The target was the ribonuclease P protein component from Betaproteobacteria.

Target sequence: MISSKLPRESRLCGAANYTGRFAAKIRSGHFILLSRENSASIGRIGVSLSKKHIPLAVVRNRVRRQVKELFRTSDCLARSEDLVIRATKEIMKADLVAIKLELTQLWSQRKK

Starting minibinder: GRRVRARLELESGAVVDAVLEFEASDDEEADDEAFVQLLSSVPEQLGPDTELDDELFDQINDEVVRVLAQ

Nothing was measured: all structures and outcomes here came from computational prediction.

Trial 1 made the change Leu52Trp in the binder's loop, where leucine lay against target Tyr18. This was predicted to improve binding, and the variant became the current lead. Tryptophan touched target Cys13 instead, its broad ring perhaps covering more of that target loop.

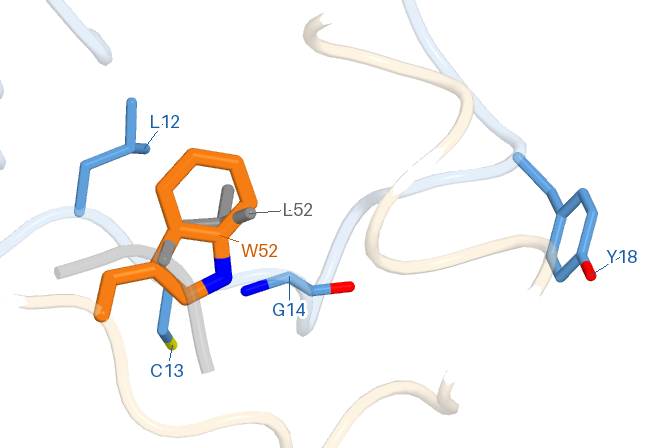
Leu52Trp near target Leu12, Cys13, Gly14 and Tyr18, with the old side chain gray, the new one orange and target residues blue. These views use one predicted model apiece and draw its polar contacts as dashes; a bond that most other predictions lack is treated as absent in the text.

Trial 2 combined Glu29Lys + Asp54Phe + Asn61Gln. Glu29 had paired with target Lys25 and Asp54 with target Arg64 and Lys68, while Asn61 hydrogen-bonded to the target's Arg86 and backbone at Ser48, Leu49 and Ala87. The set was predicted to destabilize the complex severely. No reliable placement emerged; lost charge pairs or glutamine's extra length could have been responsible.

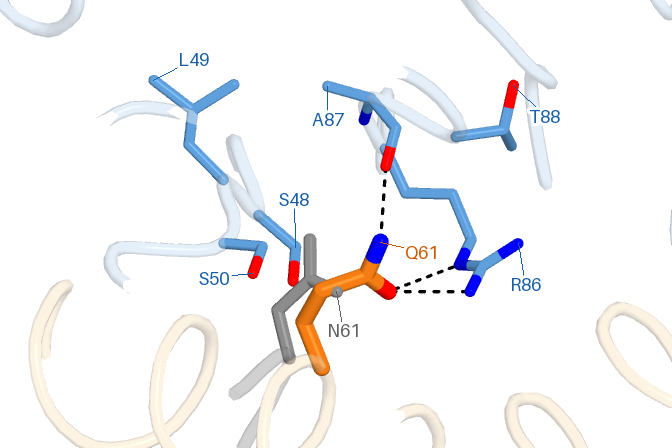
Asn61Gln beside target Ser48, Leu49, Arg86 and Ala87.

Trial 3, Glu29Arg + Asp31Thr, replaced acids that formed salt bridges with target Lys25 and Arg86, respectively. Predicted binding was essentially unchanged, and the current lead stayed. Arg29 found no lasting partner and Thr31 only grazed Arg86. New backbone hydrogen bonds from the binder's loop to target Gly14 and Ala15 may have compensated.

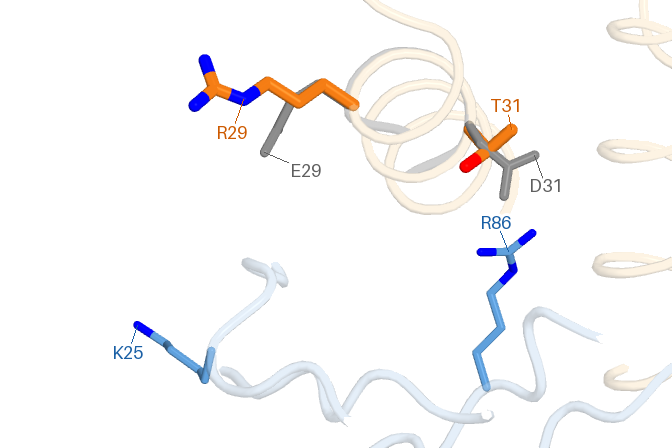
Asp31Thr and Glu29Arg with target Lys25 and Arg86.

Trial 4 tested Glu44Val + Phe57Tyr + Arg66Glu. Glu44 and Arg66 only brushed target Asn17 and Lys52, but Phe57 nestled against target Leu12, Gly46, Val47 and Ser48. Together the changes were predicted to impair binding greatly. The binder could not be placed with confidence, possibly because tyrosine's hydroxyl did not suit that largely nonpolar site.

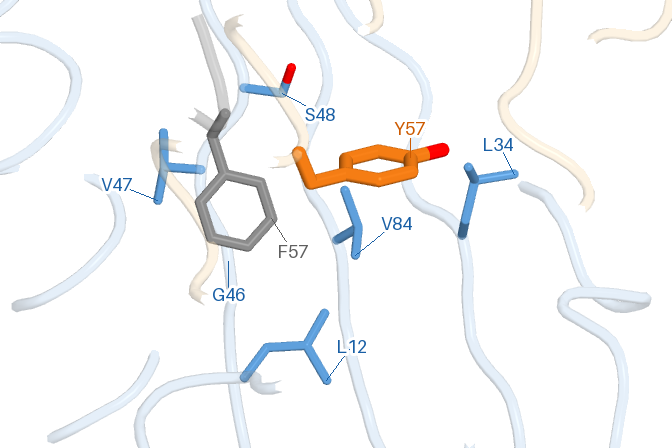
Phe57Tyr overlaid on the earlier pose, near target Leu12, Gly46, Val47 and Ser48.

In trial 5 the changes were Ser40Asn + Glu44Arg + Thr50Val. Ser40 had no consistent partner, Glu44 skimmed target Asn17, and Thr50 skimmed target Cys13 and Gly14. The combination was predicted to stabilize the complex and became the current lead. Asn40 reached target Arg21 and Phe22, hydrogen-bonding to the latter's backbone, and Val50 made a backbone hydrogen bond with Gly14. These gains plausibly outweighed the like charges of Arg44 and target Arg21, though no change was tested alone.

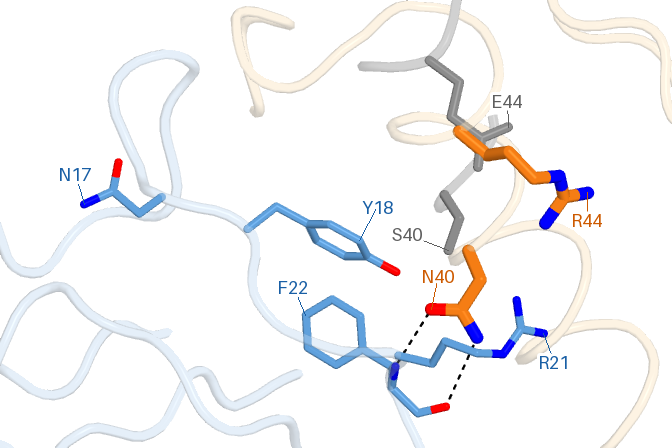
Ser40Asn and Glu44Arg near target Asn17, Tyr18, Arg21 and Phe22.

Trial 6 was Phe35Ser, in the binder's first helix, where the ring rested on the target's strands at Leu34, Ser48, Val84 and Arg86. This change alone was predicted to destabilize the complex greatly. The binding mode became uncertain, probably because a small polar serine left that hydrophobic patch uncovered.

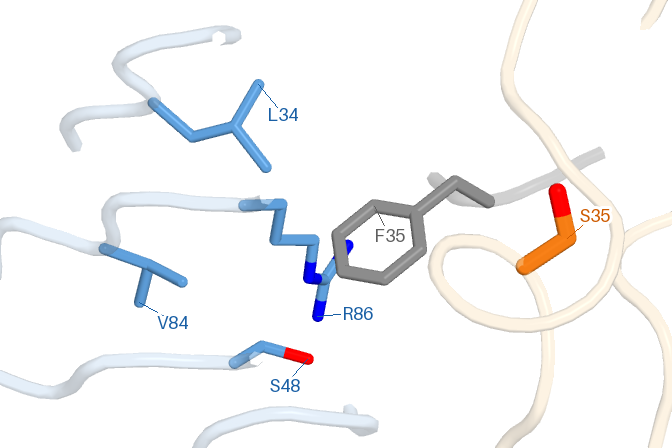
Phe35Ser facing target Leu34, Ser48, Val84 and Arg86.

Trial 7, Asn40Arg, replaced the amide that touched target Arg21 and hydrogen-bonded to the backbone of target Phe22. It was predicted to impair binding severely, leaving no dependable pose. Since serine had been tolerated here, arginine's bulk and positive charge beside Arg21 seemed likelier causes than the lost bond alone.

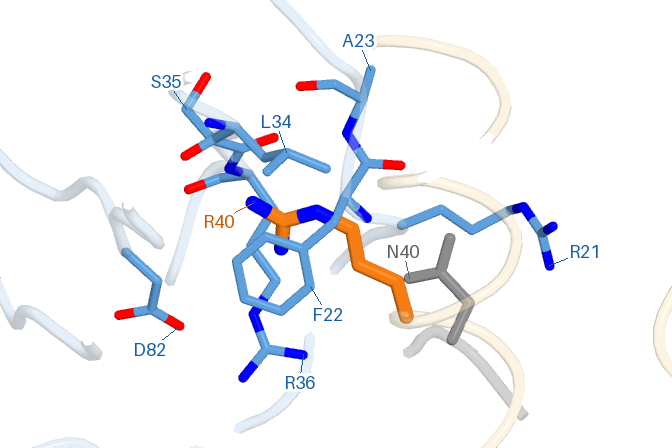
Asn40Arg overlaid on the earlier pose, near target Arg21, Phe22 and Arg36.

Trial 8 introduced Leu39Gln at a first-helix position that leaned on target Phe22. The substitution was predicted to destabilize the complex sharply. No credible arrangement was found, which suggested that the aromatic ring needed a nonpolar neighbor rather than an amide.

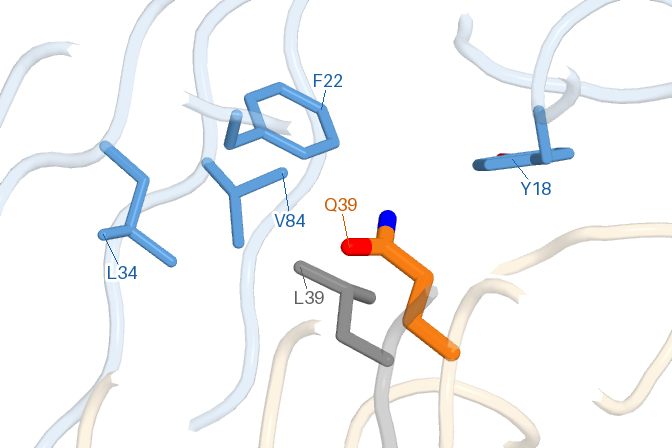
Leu39Gln among target Tyr18, Phe22, Leu34 and Val84.

Trial 9 joined Asp49Met + Glu55Leu + Phe57Asn. Asp49 lightly touched target Gly14, Glu55 paired with target Lys51, and Phe57 sat among target Leu12, Gly46, Val47, Ser48 and Val84. These changes were predicted to impair binding heavily, and the pose was unresolved. Losing the ring was a plausible cause, but could not be separated from the other changes.

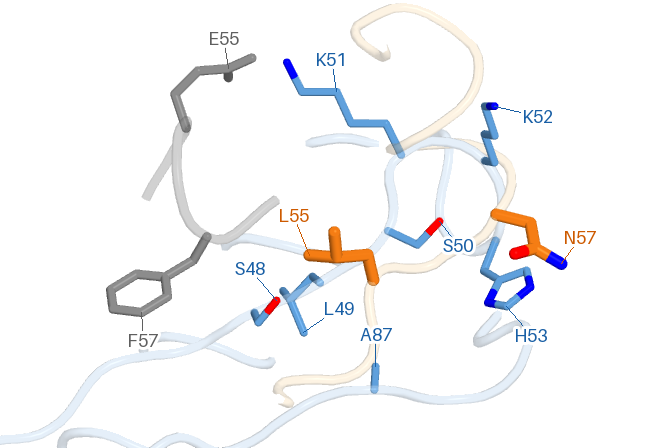
Phe57Asn and Glu55Leu overlaid on the earlier pose, near target Ser48, Leu49 and Lys51.

Trial 10 paired Pro43Phe + Asn61Asp. Pro43 lay against target Tyr18, and Asn61 hydrogen-bonded to the target's Arg86 and backbone at Ser48 and Ala87. The pair was predicted to impair binding. Phe43 reached target Cys13, Gly14, Ala15 and Arg36, and Asp61 formed a salt bridge with Arg86. Those gains apparently did not repay the loss of Asn61's backbone bonds and the binder's Glu55 pairing with target Lys51.

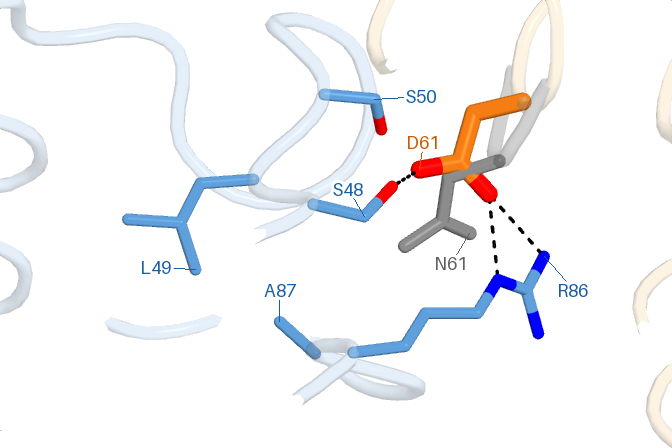
Asn61Asp with target Ser48, Ser50, Arg86 and Ala87.

Trial 11 made the changes Pro48Asp + Asp54Thr. The binder's Pro48 grazed target Gly14 and Ala16, while Asp54 formed salt bridges with target Arg64 and Lys68. The variant was predicted to improve binding and took over as the current lead. Asp48 settled against Ala16, and Thr54 still touched Arg64 without the charge pairing. Binder Arg44 no longer sat close to target Arg21, which may have helped, although Val50's backbone bond to Gly14 disappeared.

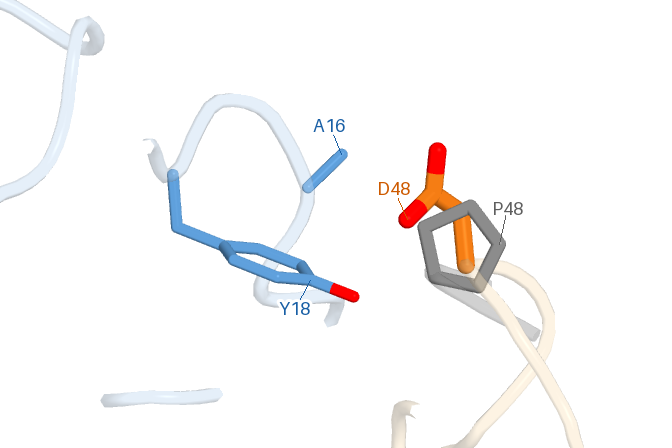
Pro48Asp near target Ala16 and Tyr18.

Trial 12 tried Asp32Asn + Pro43Lys. Asp32 paired with target Arg27 and touched target Ile32, while Pro43 met target Tyr18. The two were predicted to destabilize the complex drastically. No trustworthy pose remained, perhaps because both made the binder more positive against a basic target.

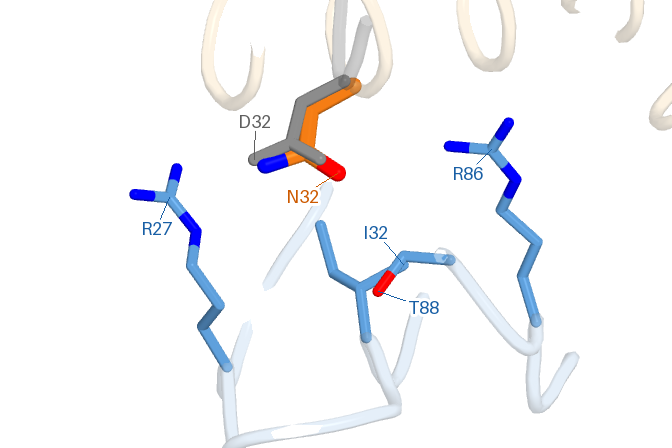
Asp32Asn overlaid on the earlier pose, near target Arg27, Ile32 and Arg86.

Trial 13 isolated Asn61Asp, in the second helix, where the amide bonded to the target's backbone at Ser48 and Ala87 and to its Arg86. By itself the change was predicted to impair binding greatly. Asp61 formed a salt bridge with Arg86, but the backbone bonds vanished, as did binder Asp58's bond to target Leu49. Aspartate lacks the amide's hydrogen-bond donor, which probably mattered more than the added charge.

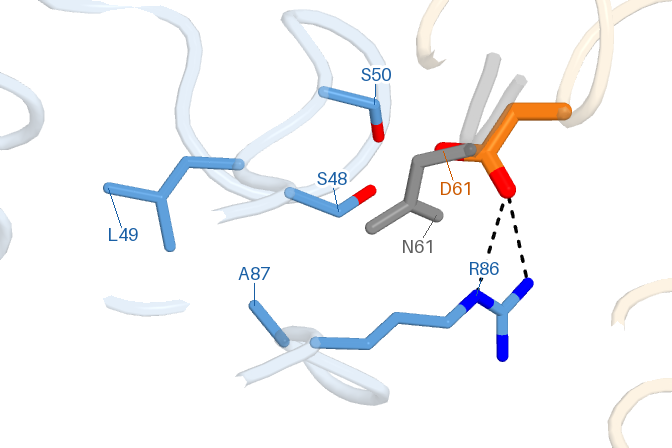
Asn61Asp beside target Ser48, Leu49, Arg86 and Ala87.

Trial 14, Asn61Gly, removed that same side chain from among target Ser48, Leu49, Ser50, Arg86 and Ala87. This was predicted to destabilize the complex substantially. Glycine made only faint contact, and binder Asp62 lost some of its hold on target Lys51 and Lys52. The amide thus appeared to anchor its neighbors, though glycine may also have loosened the helix.

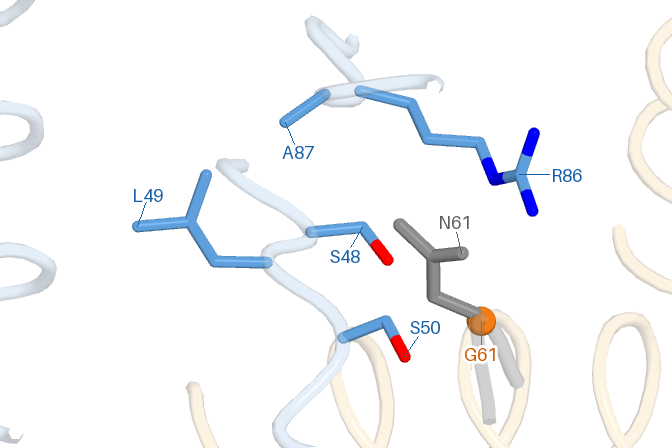
Asn61Gly opposite target Ser48, Ser50, Arg86 and Ala87.

Trial 15 grouped Asp31Glu + Pro43Phe + Asn61Asp. Asp31 paired with target Arg86, Pro43 touched target Tyr18, and Asn61 held its backbone bonds. The group was predicted to impair binding. The binder shifted, with Glu31 pairing with target Lys52 and Arg86, Phe43 meeting target Phe22 and Arg36, and Asp61 engaging target Ser48 and Arg86. Binder Trp52 and Phe57 both left target Leu12, a likely cost.

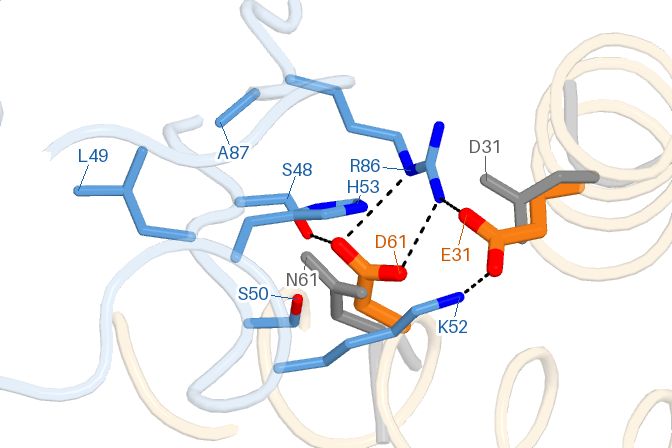
Asn61Asp and Asp31Glu near target Ser48, Lys52 and Arg86, with the old binder overlaid on the new pose.

Trial 16 used Pro43Phe + Asn61Asp + Val65Asp. Besides Pro43 on target Tyr18 and Asn61 on the target backbone, it replaced a valine lying against target Lys52 and His53. The trio was predicted to destabilize the complex. In a shifted pose, Phe43 touched target Phe22 and Arg36, while Asp61 and Asp65 paired with target Arg86 and Lys52. Binder Glu28 lost target Arg27 and Trp52 lost target Leu12, so the new salt bridges seemed a poor trade.

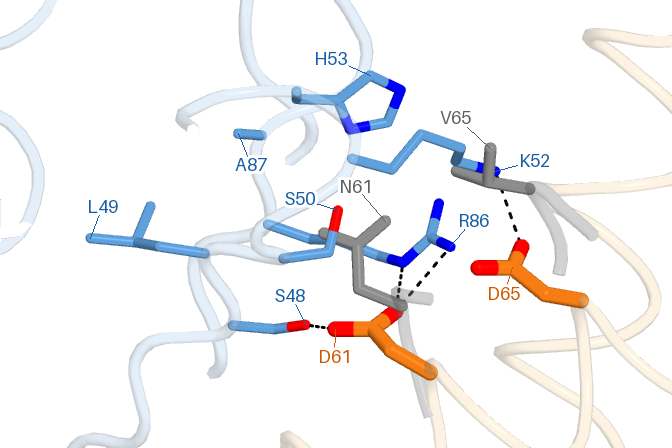
Asn61Asp and Val65Asp with target Ser48, Lys52, His53 and Arg86.

Trial 17, Asp31Glu + Pro43Phe + Val65Asp, altered the residues touching target Arg86, Tyr18, and Lys52 with His53, respectively. Even with Asn61 retained, it was predicted to impair binding. Glu31 turned to Lys52 and His53, Phe43 added target Phe22 and Arg36, and Asp65 scarcely reached Lys52. The binder shifted and its Glu28 lost target Arg27. The bulky Phe43, common to the shifted poses, may have displaced it, but was never tested alone.

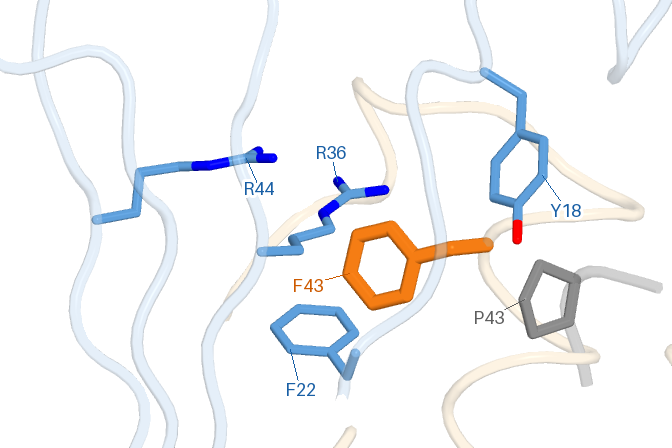
Pro43Phe among target Tyr18, Phe22, Arg36 and Arg44.

Trial 18 comprised Leu39Ile + Asp48Leu + Arg66Glu. Leu39 contacted target Phe22 and Val84, Asp48 touched target Ala16, and Arg66 brushed target Lys52. The set was predicted to destabilize the complex severely, with no convincing placement. Isoleucine's branching might have fitted poorly, but the contacts did not identify a cause.

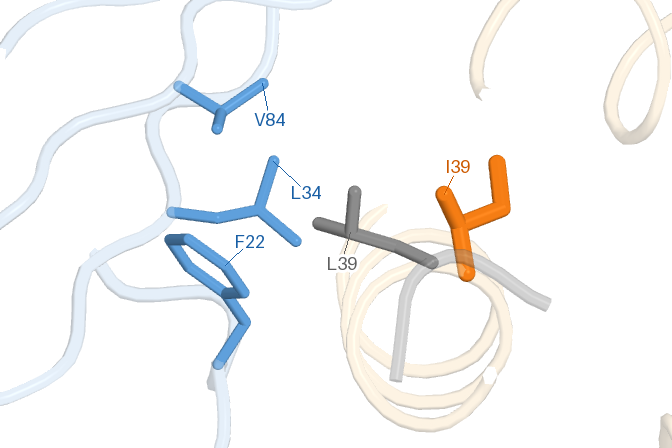
Leu39Ile overlaid on the earlier pose, near target Phe22, Leu34 and Val84.

Trial 19 applied Phe35Asn + Asn40Trp. Phe35 covered target Leu34, Ser48, Val84 and Arg86, and Asn40 met target Arg21 and Phe22. The pair was predicted to impair binding profoundly, and no firm pose resulted. This echoed the earlier trials with a polar residue at 35 or a large one at 40, so either could have sufficed.

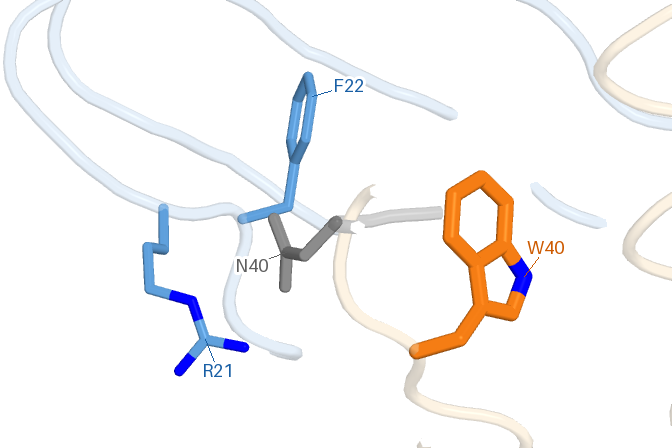
Asn40Trp overlaid on the earlier pose, beside target Arg21 and Phe22.

The best design overall was that of trial 11, carrying Ser40Asn + Glu44Arg + Pro48Asp + Thr50Val + Leu52Trp + Asp54Thr. It had a confidently modelled interface and was predicted to improve binding greatly over the start.

Final minibinder: GRRVRARLELESGAVVDAVLEFEASDDEEADDEAFVQLLNSVPRQLGDDVEWDTELFDQINDEVVRVLAQ

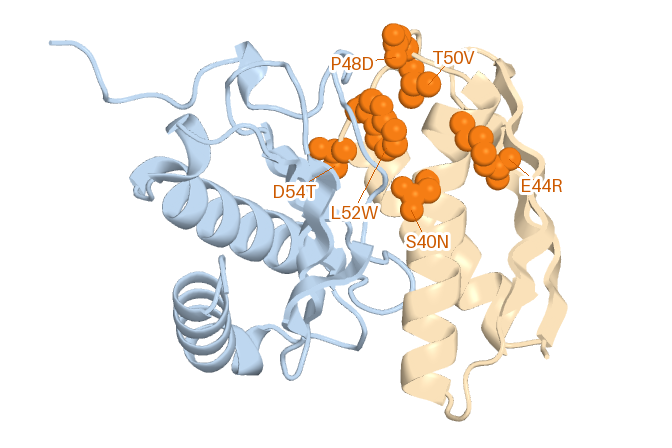
The final complex, with the target pale blue, the binder pale orange and side chains that differ from the start as orange spheres.

The predictions favored nonpolar side chains at the center: binder Phe35 over target Leu34 and Val84, Leu39 against target Phe22 and, on less direct evidence, Phe57 by target Leu12 and Val47. They favored tryptophan at binder position 52 and asparagine at 61, whose amide bonded to the target backbone. Compact residues suited positions 40 and 43, with asparagine and proline in the best design.

Around this core, binder Glu28, Asp31, Asp32, Glu55 and Asp58 paired with the target's basic residues, and Asp62 held the target loop from Ser50 to Lys52. Not every salt bridge was needed, as those at binder positions 29, 31 and 54 could be given up alongside other changes. The predictions argued against polar residues at 35 or 39, arginine at 40, combinations containing Phe43, and trading Asn61's backbone bonds for an extra charge pair.